# Side-chain changes in a minibinder against an RNA ligase/cyclic nucleotide phosphodiesterase family protein

This site posed a problem of mixed chemistry: a binder had to cover aromatic and aliphatic side chains, satisfy exposed backbone groups and sit beside both acidic and basic residues. The target was an RNA ligase/cyclic nucleotide phosphodiesterase family protein from [Myrmecia] bisecta, possibly a single domain of it. All structures and binding outcomes here were computed, not measured.

Target sequence: MPTYSLWLQPSGRCAAVLQEEIDRLSKEYGGPSFTPHVTLLGGFEAAEEREVLDKTMQLSQQLQPYTLHLEEVQAGTLYFQCVYVLVRQDAAVIEAWRQACAAFSMPHGGQSYMPHLSLLYSDVDERIRRSVVDLASHRLHGAGVGTDAELSEFSASALHLWETPEDKGVASWRLIRSVPLQAAAV

Starting binder: SEEEARRKVEEMARQILTIDSYFKSRIAASGEEGFTDSQRKAIEAFRALKEKNLEIIEEAKKSGDYKEFREAREKFNEFQRKKLAQFFF

Folding the sequences together gives this model.
């Protein structure tokens, strides 16, 4: 059954800086390159792409644009949470996630959403992951992340629907549609 | 090296415990009805691999023979990439 993900993506200089770091780490440590993103909903199945697109469009009408604030680089223990930039858990960020879960009839328990922007997917060991954290932190800070507001946050202004097959690797992931968020009626 | 193999054994044990703790917390918060059928199937597969791999880890520590551990580690890494991605993106 096809697998999809909903992503929030930076644009402009913020996207360029983050993409450069992702690509650089891919070359240095051997993991795949990918588009910079924060996952809103990940790895969900549906039989029909049209169903997923319709739900994405409906959700886009329920959400107002909001801000994603980039924080420190951190290491995890898992392939898909290897080295990443933490995202501040603002009320708007958590609420968007709850609404996305409801729109797709997916479980939510507030404790399970950890918004982040991955820099590296890899099986490298803990010593290497710590070195990557230090290196990526230094390079992103040097580029202005954490000091220049334009590079330290981005607007979630569209939902980006991707096909993300679990069994075909990161290189198989493809964008289906970007759907702008609608300004809420006040 | 043997020191490197021992470090990888400990890291895989930590990965298993991290994933297990995550699923237990999710089930405590939302119940098993909070998962799709595909998610429940992946969790069941993980539980079987957890039991098998913890035994392999203990045998490697005890015997100092890491041959079976290395094979199990590669399969577990592939399992994480292919079956658990939906939980940890």
């Amino acid at each position: 059954m096809p697998t999809y993900s909903l992503w929030l993506q930076p644009s402009g200089r913020c996207a360029a800086v983050l993409q450069e770091e992702i690509d650089r780490l891919s070359k240095e440590y051997g993991g795949p390159s990918f588009t910079p993103h924060v996952t809103l909903l990940g790895g969900f199945e549906a039989a029909e792409e049209r169903e997923v697109l319709d739900k994405t469009m409906q959700l886009s009408q329920q959400l107002q644009p909001y801000t994603l604030h980039l924080e420190e680089v951190q290491a995890g223990t898992l392939y898909f949470q290897c080295v990443y930039v933490l995202v501040r858990q603002d009320a708007a960020v958590i609420e968007a996630w709850r609404q996305a879960c409801a729109a797709f009839s997916m479980p939510h328990g507030g404790q399970s959403y950890m918004p982040h922007l991955s820099l590296l997917y890899s099986d490298v060991d803990e010593r290497i992951r710590r070195s990557v954290v230090d290196l990526a932190s230094h390079r992103l800070h040097g580029a202005g992340v954490g000091t220049d507001a334009e590079l330290s946050e981005f607007s979630a202004s569209a939902l980006h629907l991707w096909e993300t097959p679990e069994d075909k690797g990161v290189a198989s992931w493809r964008l289906i549609r970007s759907v702008p968020l609608q300004a809420a009626a006040v | 090296s043997e020191e490197e193999a021992r470090r990888k054994v400990e890291e895989m044990a930590r990965q298993i415990l991290t994933i297990d703790s995550y699923f237990k917390s999710r089930i405590a918060a939302s119940g098993e009805e909070g998962f799709t059928d595909s998610q429940r199937k992946a969790i069941e597969a993980f539980r079987a691999l957890k039991e098998k791999n913890l035994e392999i880890i203990e045998e490697a520590k005890k015997s100092g023979d890491y041959k079976e551990f290395r094979e199990a580690r590669e399969k577990f890494n592939e399992f994480q990439r292919k079956k658990l991605a939906q939980f940890f993106f």

The binder had 89 residues and three helices. Each step made one change to the best design so far and was judged against it.

## Step 1: valine in place of Ser38

Valine in place of Ser38 moved predicted binding in neither direction. In the binder's second helix, serine had hydrogen-bonded to target Glu45, whereas valine packed against it. Either contact seemed acceptable, and serine stayed.

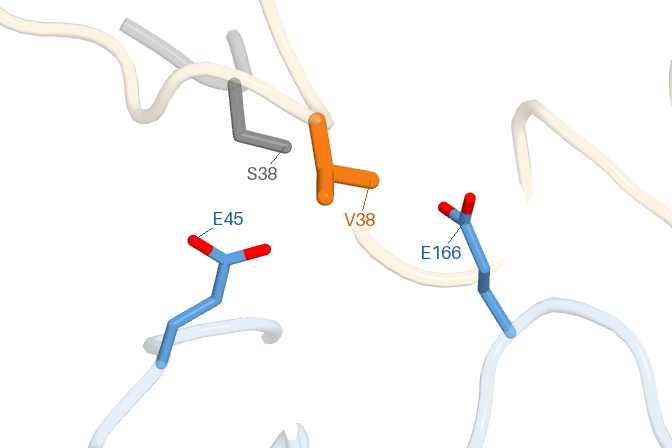
Valine in place of Ser38 near target Glu45 and Glu166, with the old side chain gray, the new one orange and target residues blue. In every panel, a dashed line is a polar contact in that particular model; the discussion ignores those that don't recur across predictions.

## Step 2: asparagine in place of Phe88

With asparagine in place of Phe88, predicted binding weakened. Near the end of the third helix, phenylalanine had packed against target Leu78 and Gln81, its backbone hydrogen-bonding to the latter. Asparagine met target Gly42 instead, and binder Phe89 left target Gly42, Phe80 and Trp173 for Leu78. The small amide was probably a poor substitute for a nonpolar ring.

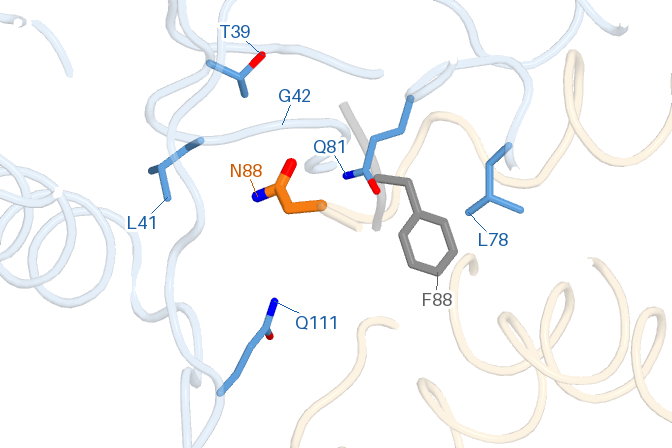
Asparagine in place of Phe88, with target Gly42, Leu78 and Gln81.

## Step 3: aspartate in place of Lys82

For the variant with aspartate in place of Lys82, the predicted strength of binding grew, and the change was carried forward. Both third-helix side chains only grazed target Glu166 and Asp167, and an acid beside acids would ordinarily be unfavorable, so direct contacts did not explain the gain. The effect may have been indirect: binder Gln80 gained a hydrogen bond to the target Tyr79 backbone, and the binder Phe89 backbone gained one to target Thr39.

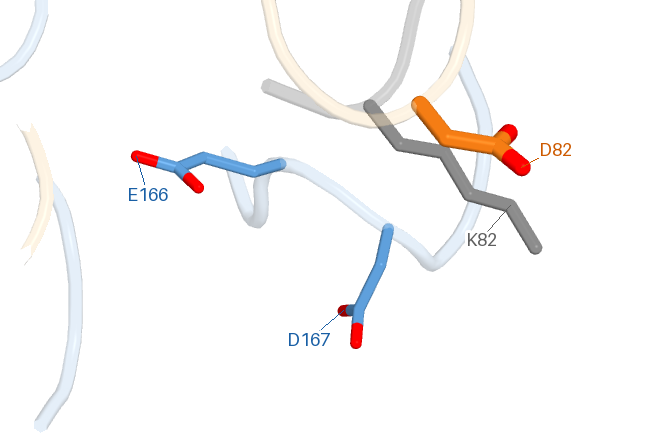
Aspartate in place of Lys82, near target Glu166 and Asp167.

## Step 4: threonine in place of Tyr22

Threonine in place of Tyr22 sent predicted binding downward. Neither residue kept a lasting target contact from this first-helix position. Yet both hydrogen bonds gained in step 3 disappeared, as did binder Phe89's packing against target Thr164. The tyrosine may have supported the binder's own shape.

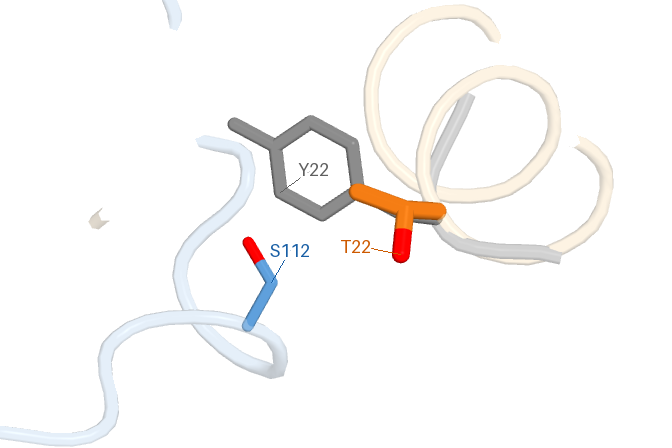
Threonine in place of Tyr22, near target Ser112.

## Step 5: aspartate in place of Asn77

With aspartate in place of Asn77, modelled binding weakened sharply. The neutral amide on the third helix had rested against target Asp123. Aspartate kept that contact but brought two negative charges together, making repulsion the likely cause. The hydrogen bonds from step 3 were also lost, along with binder Thr18's packing against target Leu78.

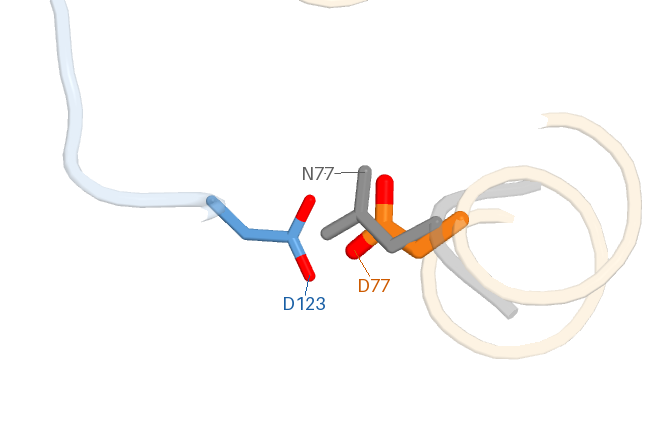
Aspartate in place of Asn77, beside target Asp123.

## Step 6: leucine in place of Ile19

For the variant with leucine in place of Ile19, predicted binding strength fell. Both isomers packed against target Leu78 from the first helix, but binder Phe88 lost its backbone hydrogen bond to target Gln81. The different branching perhaps disturbed the fit around Leu78.

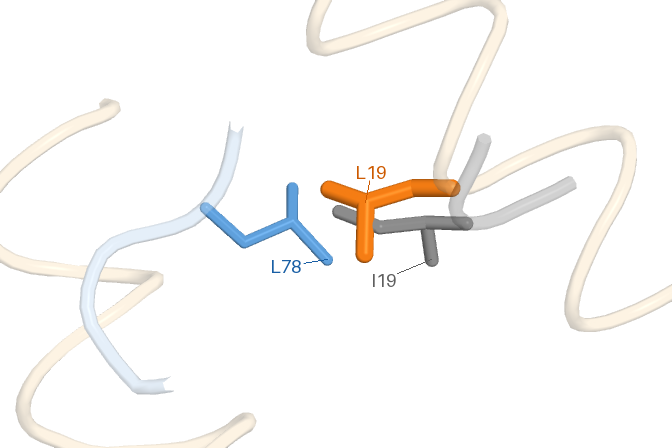
Leucine in place of Ile19, beside target Leu78.

## Step 7: methionine in place of Phe89

Methionine in place of Phe89 raised predicted binding greatly, giving a new best design so far. The binder's terminal phenylalanine had packed against target Ser5, Thr39, Phe80, Thr164 and Trp173. Methionine exchanged Phe80 for Trp7, and its backbone hydrogen-bonded to target His116 as well as Thr39. Binder Gln80 also settled against target Tyr79, and binder Ala85 against target Trp173. Removing the rigid ring may have let this end of the binder seat more comfortably.

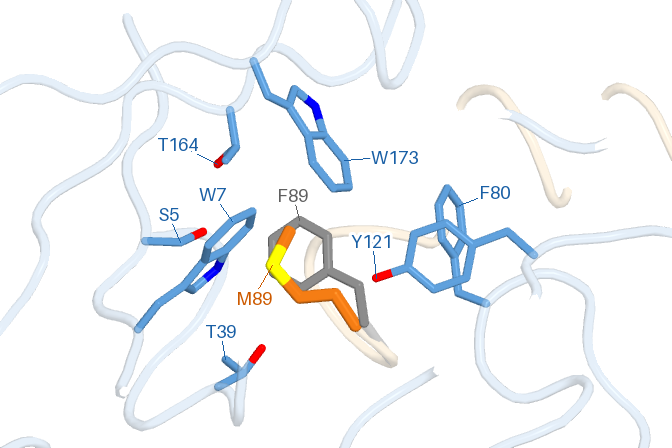
Methionine in place of Phe89, among target Ser5, Trp7, Thr39, Phe80, Thr164 and Trp173.

## Step 8: asparagine in place of Ser30

With asparagine in place of Ser30, predicted binding held steady. This first-helix serine had packed against target Pro107 and hydrogen-bonded to the His108 backbone. Asparagine kept the Pro107 contact and shifted the hydrogen bond to the target Gly109 backbone. The loop apparently accepted either polar partner, and serine was retained.

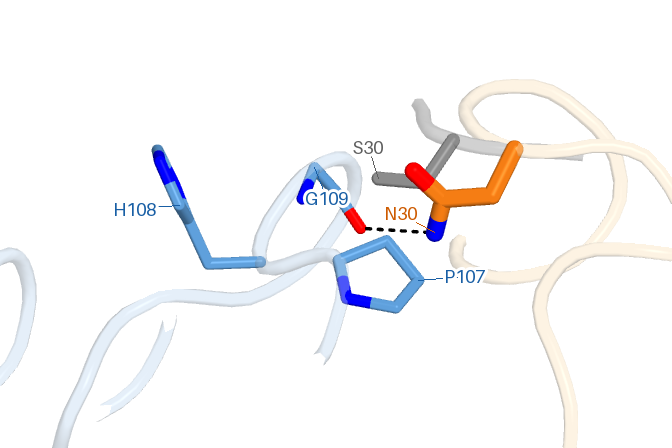
Asparagine in place of Ser30, beside target Pro107, His108 and Gly109.

## Step 9: asparagine in place of Gln86

For the variant with asparagine in place of Gln86, computed binding strength persisted. Glutamine had lain against target Glu166 from the third helix. The shorter amide instead hydrogen-bonded to target Ser5 and Thr164 and touched Gly43, while binder Met89 lost contact with Ser5. The new hydrogen bonds brought no evident net benefit, and glutamine stayed.

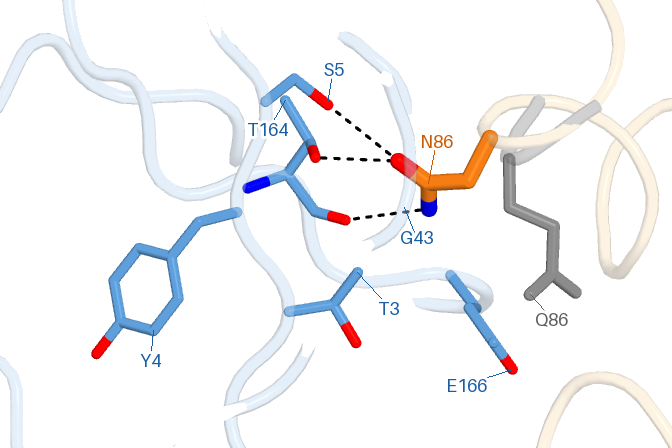
Asparagine in place of Gln86, with target Ser5, Gly43, Thr164 and Glu166.

## Step 10: tyrosine in place of Phe88

Tyrosine in place of Phe88 drove predicted binding steeply downward. The ring still packed against target Leu78 and Gln81 and now reached Phe80, but the backbone hydrogen bond to Gln81 vanished. Binder Gln15, Ala85 and Met89 also lost packing. The hydroxyl may have been hard to accommodate; like step 2, this suggested that the position disfavored polar groups.

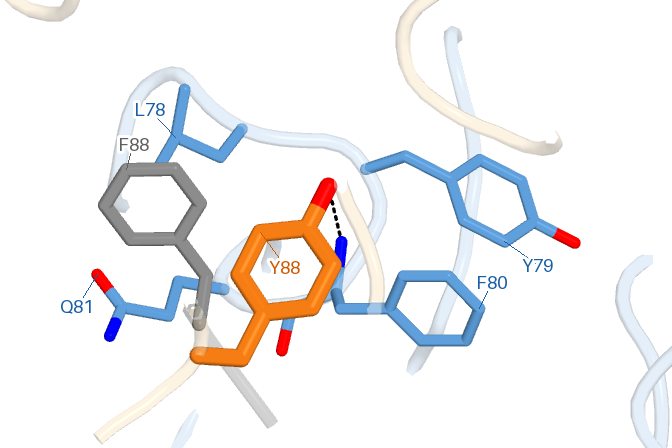
Tyrosine in place of Phe88, beside target Leu78, Phe80 and Gln81.

## Step 11: aspartate in place of Gln15

With aspartate in place of Gln15, predicted binding weakened greatly. From the first helix, glutamine had hydrogen-bonded to the target Thr77 backbone and packed against Thr77 and Leu78. Aspartate only brushed Thr77, and binder Thr18 lost Leu78 too. Being shorter and unable to donate a side-chain hydrogen bond, the acid probably could not hold this loop.

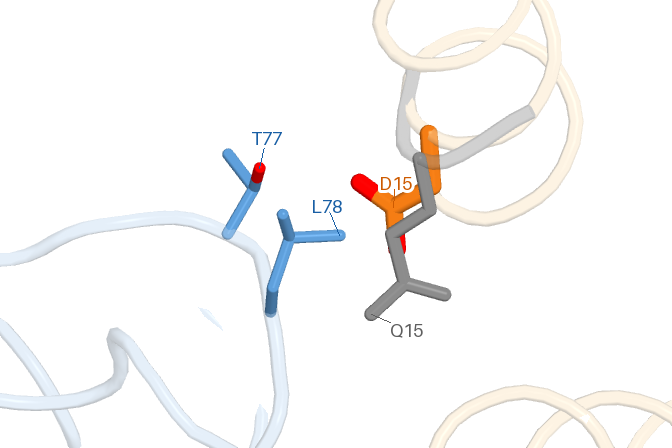
Aspartate in place of Gln15, near target Thr77 and Leu78.

## Step 12: glutamate in place of Asp82

For the variant with glutamate in place of Asp82, expected binding strength was about the same. Both acids scarcely reached target Glu166 and Asp167. The gain in step 3 therefore seemed to reflect charge or the removal of lysine more than exact length. Aspartate remained.

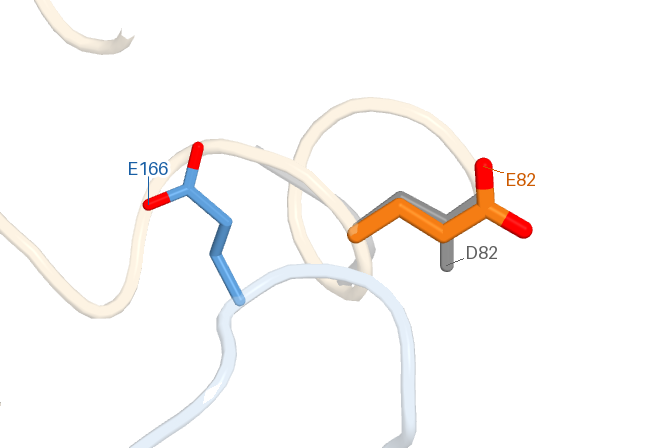
Glutamate in place of Asp82, near target Glu166.

## Step 13: serine in place of Thr18

Serine in place of Thr18 lowered predicted binding markedly. Threonine had packed against target Leu78 from the first helix, whereas serine made only glancing contact with target Thr77. Binder Gln15 also lost Leu78, and binder Thr36 and Gln39 lost their contacts with target Glu45 and Gly43, respectively. Threonine's methyl group appeared to complete the nonpolar cover over Leu78.

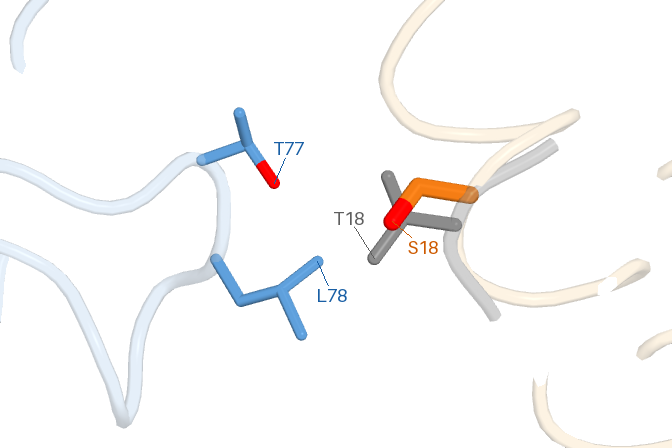
Serine in place of Thr18, near target Thr77 and Leu78.

## Step 14: serine in place of Met89

With serine in place of Met89, predicted binding held roughly level. Serine kept the backbone hydrogen bond to target Thr39 and touched Phe80, but gave up the His116 bond and all of methionine's packing. The benefit in step 7 thus probably came more from losing phenylalanine than from methionine's own contacts. Methionine was kept.

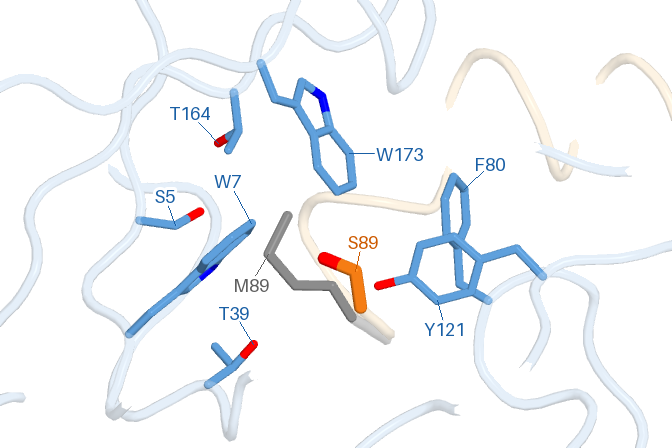
Serine in place of Met89, with target Trp7, Thr39, Phe80 and Trp173.

## Step 15: aspartate in place of Glu33

For the variant with aspartate in place of Glu33, predicted binding strength persisted. Neither acid made a stable target contact from this binder loop, so length seemed unimportant. The change was not adopted.

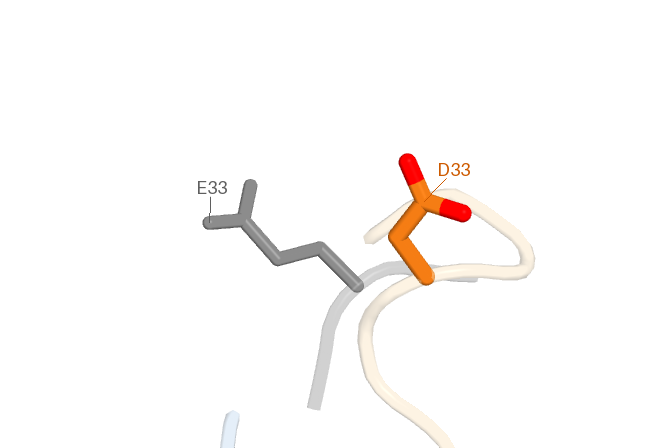
Aspartate in place of Glu33, with no target residue close enough to draw.

## Step 16: alanine in place of Glu33

Alanine in place of Glu33 left predicted binding essentially where it was. Alanine likewise had no persistent target contact, suggesting that the charge was dispensable too. Glutamate stayed.

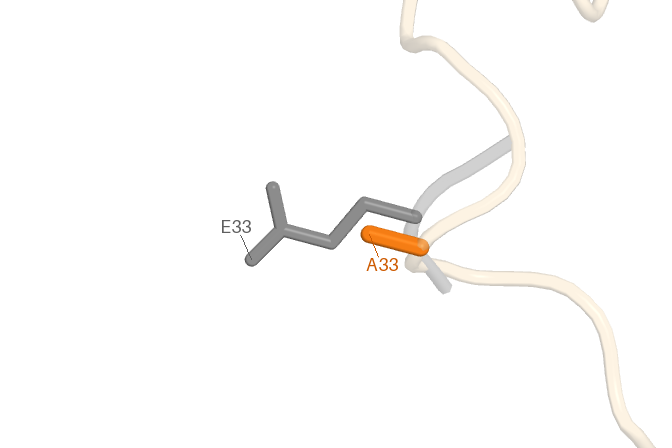
Alanine in place of Glu33, with no target residue near enough to show.

## Step 17: glutamate in place of Asn77

With glutamate in place of Asn77, computed binding weakened severely. Like aspartate, it set a negative charge against target Asp123, where asparagine had been neutral. Binder Glu11 and Gln80 lost their hydrogen bonds to the backbones of target Glu126 and Tyr79, respectively. Large losses with acids of both lengths pointed to charge as the cause.

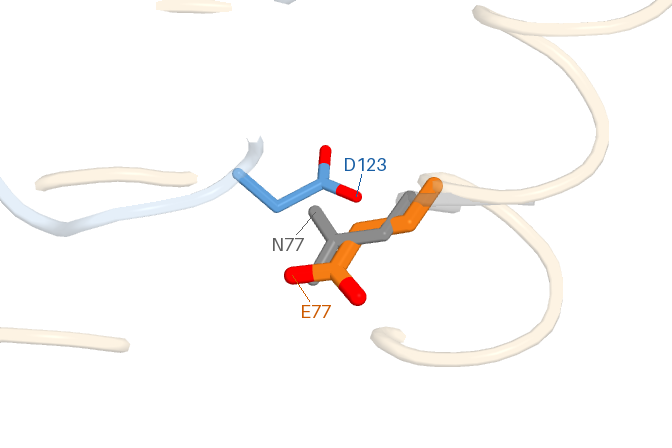
Glutamate in place of Asn77, beside target Asp123.

## Step 18: methionine in place of Ala85

For the variant with methionine in place of Ala85, predicted binding strength shrank. This third-helix alanine had fitted against target Phe80 and Trp173. Methionine kept both and reached target Thr164 and Glu166, but binder Thr36, Gln39 and Gln80 lost contacts. The extra bulk probably shifted the binder at a cost elsewhere.

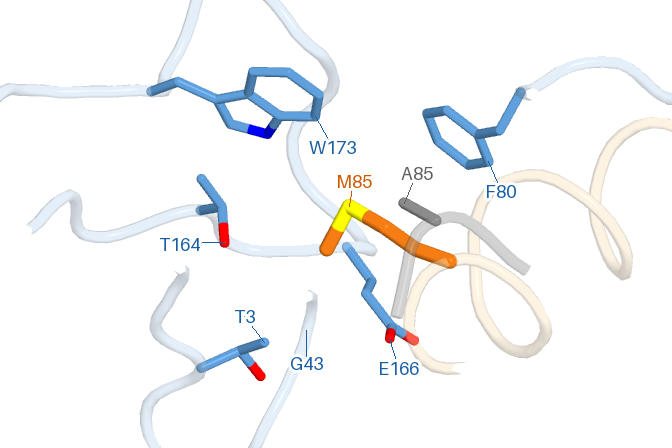
Methionine in place of Ala85, among target Phe80, Thr164, Glu166 and Trp173.

## The final design

The best design overall carried aspartate in place of Lys82 and methionine in place of Phe89. It was predicted to bind far better than the start, and its interface was modelled with confidence.

Final binder: SEEEARRKVEEMARQILTIDSYFKSRIAASGEEGFTDSQRKAIEAFRALKEKNLEIIEEAKKSGDYKEFREAREKFNEFQRDKLAQFFM

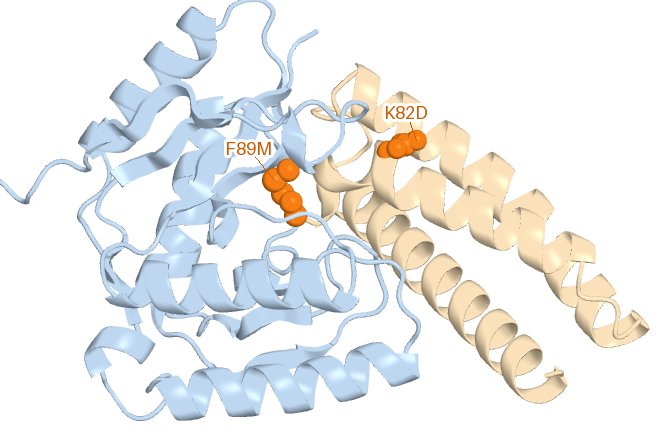
The final complex, with the target pale blue, the binder pale orange and the side chains that differ from the start as orange spheres.

## What this target wants from a binder

The predictions favored a close fit around the target loop from Thr77 to Gln81, especially Leu78. On the binder, that meant a long neutral amide at 15, beta-branched threonine at 18 and isoleucine at 19, and phenylalanine at 88. Shortening 15 or 18, rebranching 19 or adding polarity at 88 all reduced predicted binding.

They also favored neutral asparagine over either acid at binder position 77, beside target Asp123, and a small residue at 85, against target Phe80 and Trp173. Methionine or serine suited position 89 better than phenylalanine, with the backbone bonded to target Thr39. Either acid at 82 was preferred to lysine, and tyrosine at 22 to threonine, despite little direct contact. Binder positions 30, 33, 38 and 86 tolerated the changes tried.

Salt bridges from binder Glu11, Arg14 and Arg81 to target Arg129, Glu126 and Asp123, respectively, appeared in both the starting and final models, but those positions were never varied.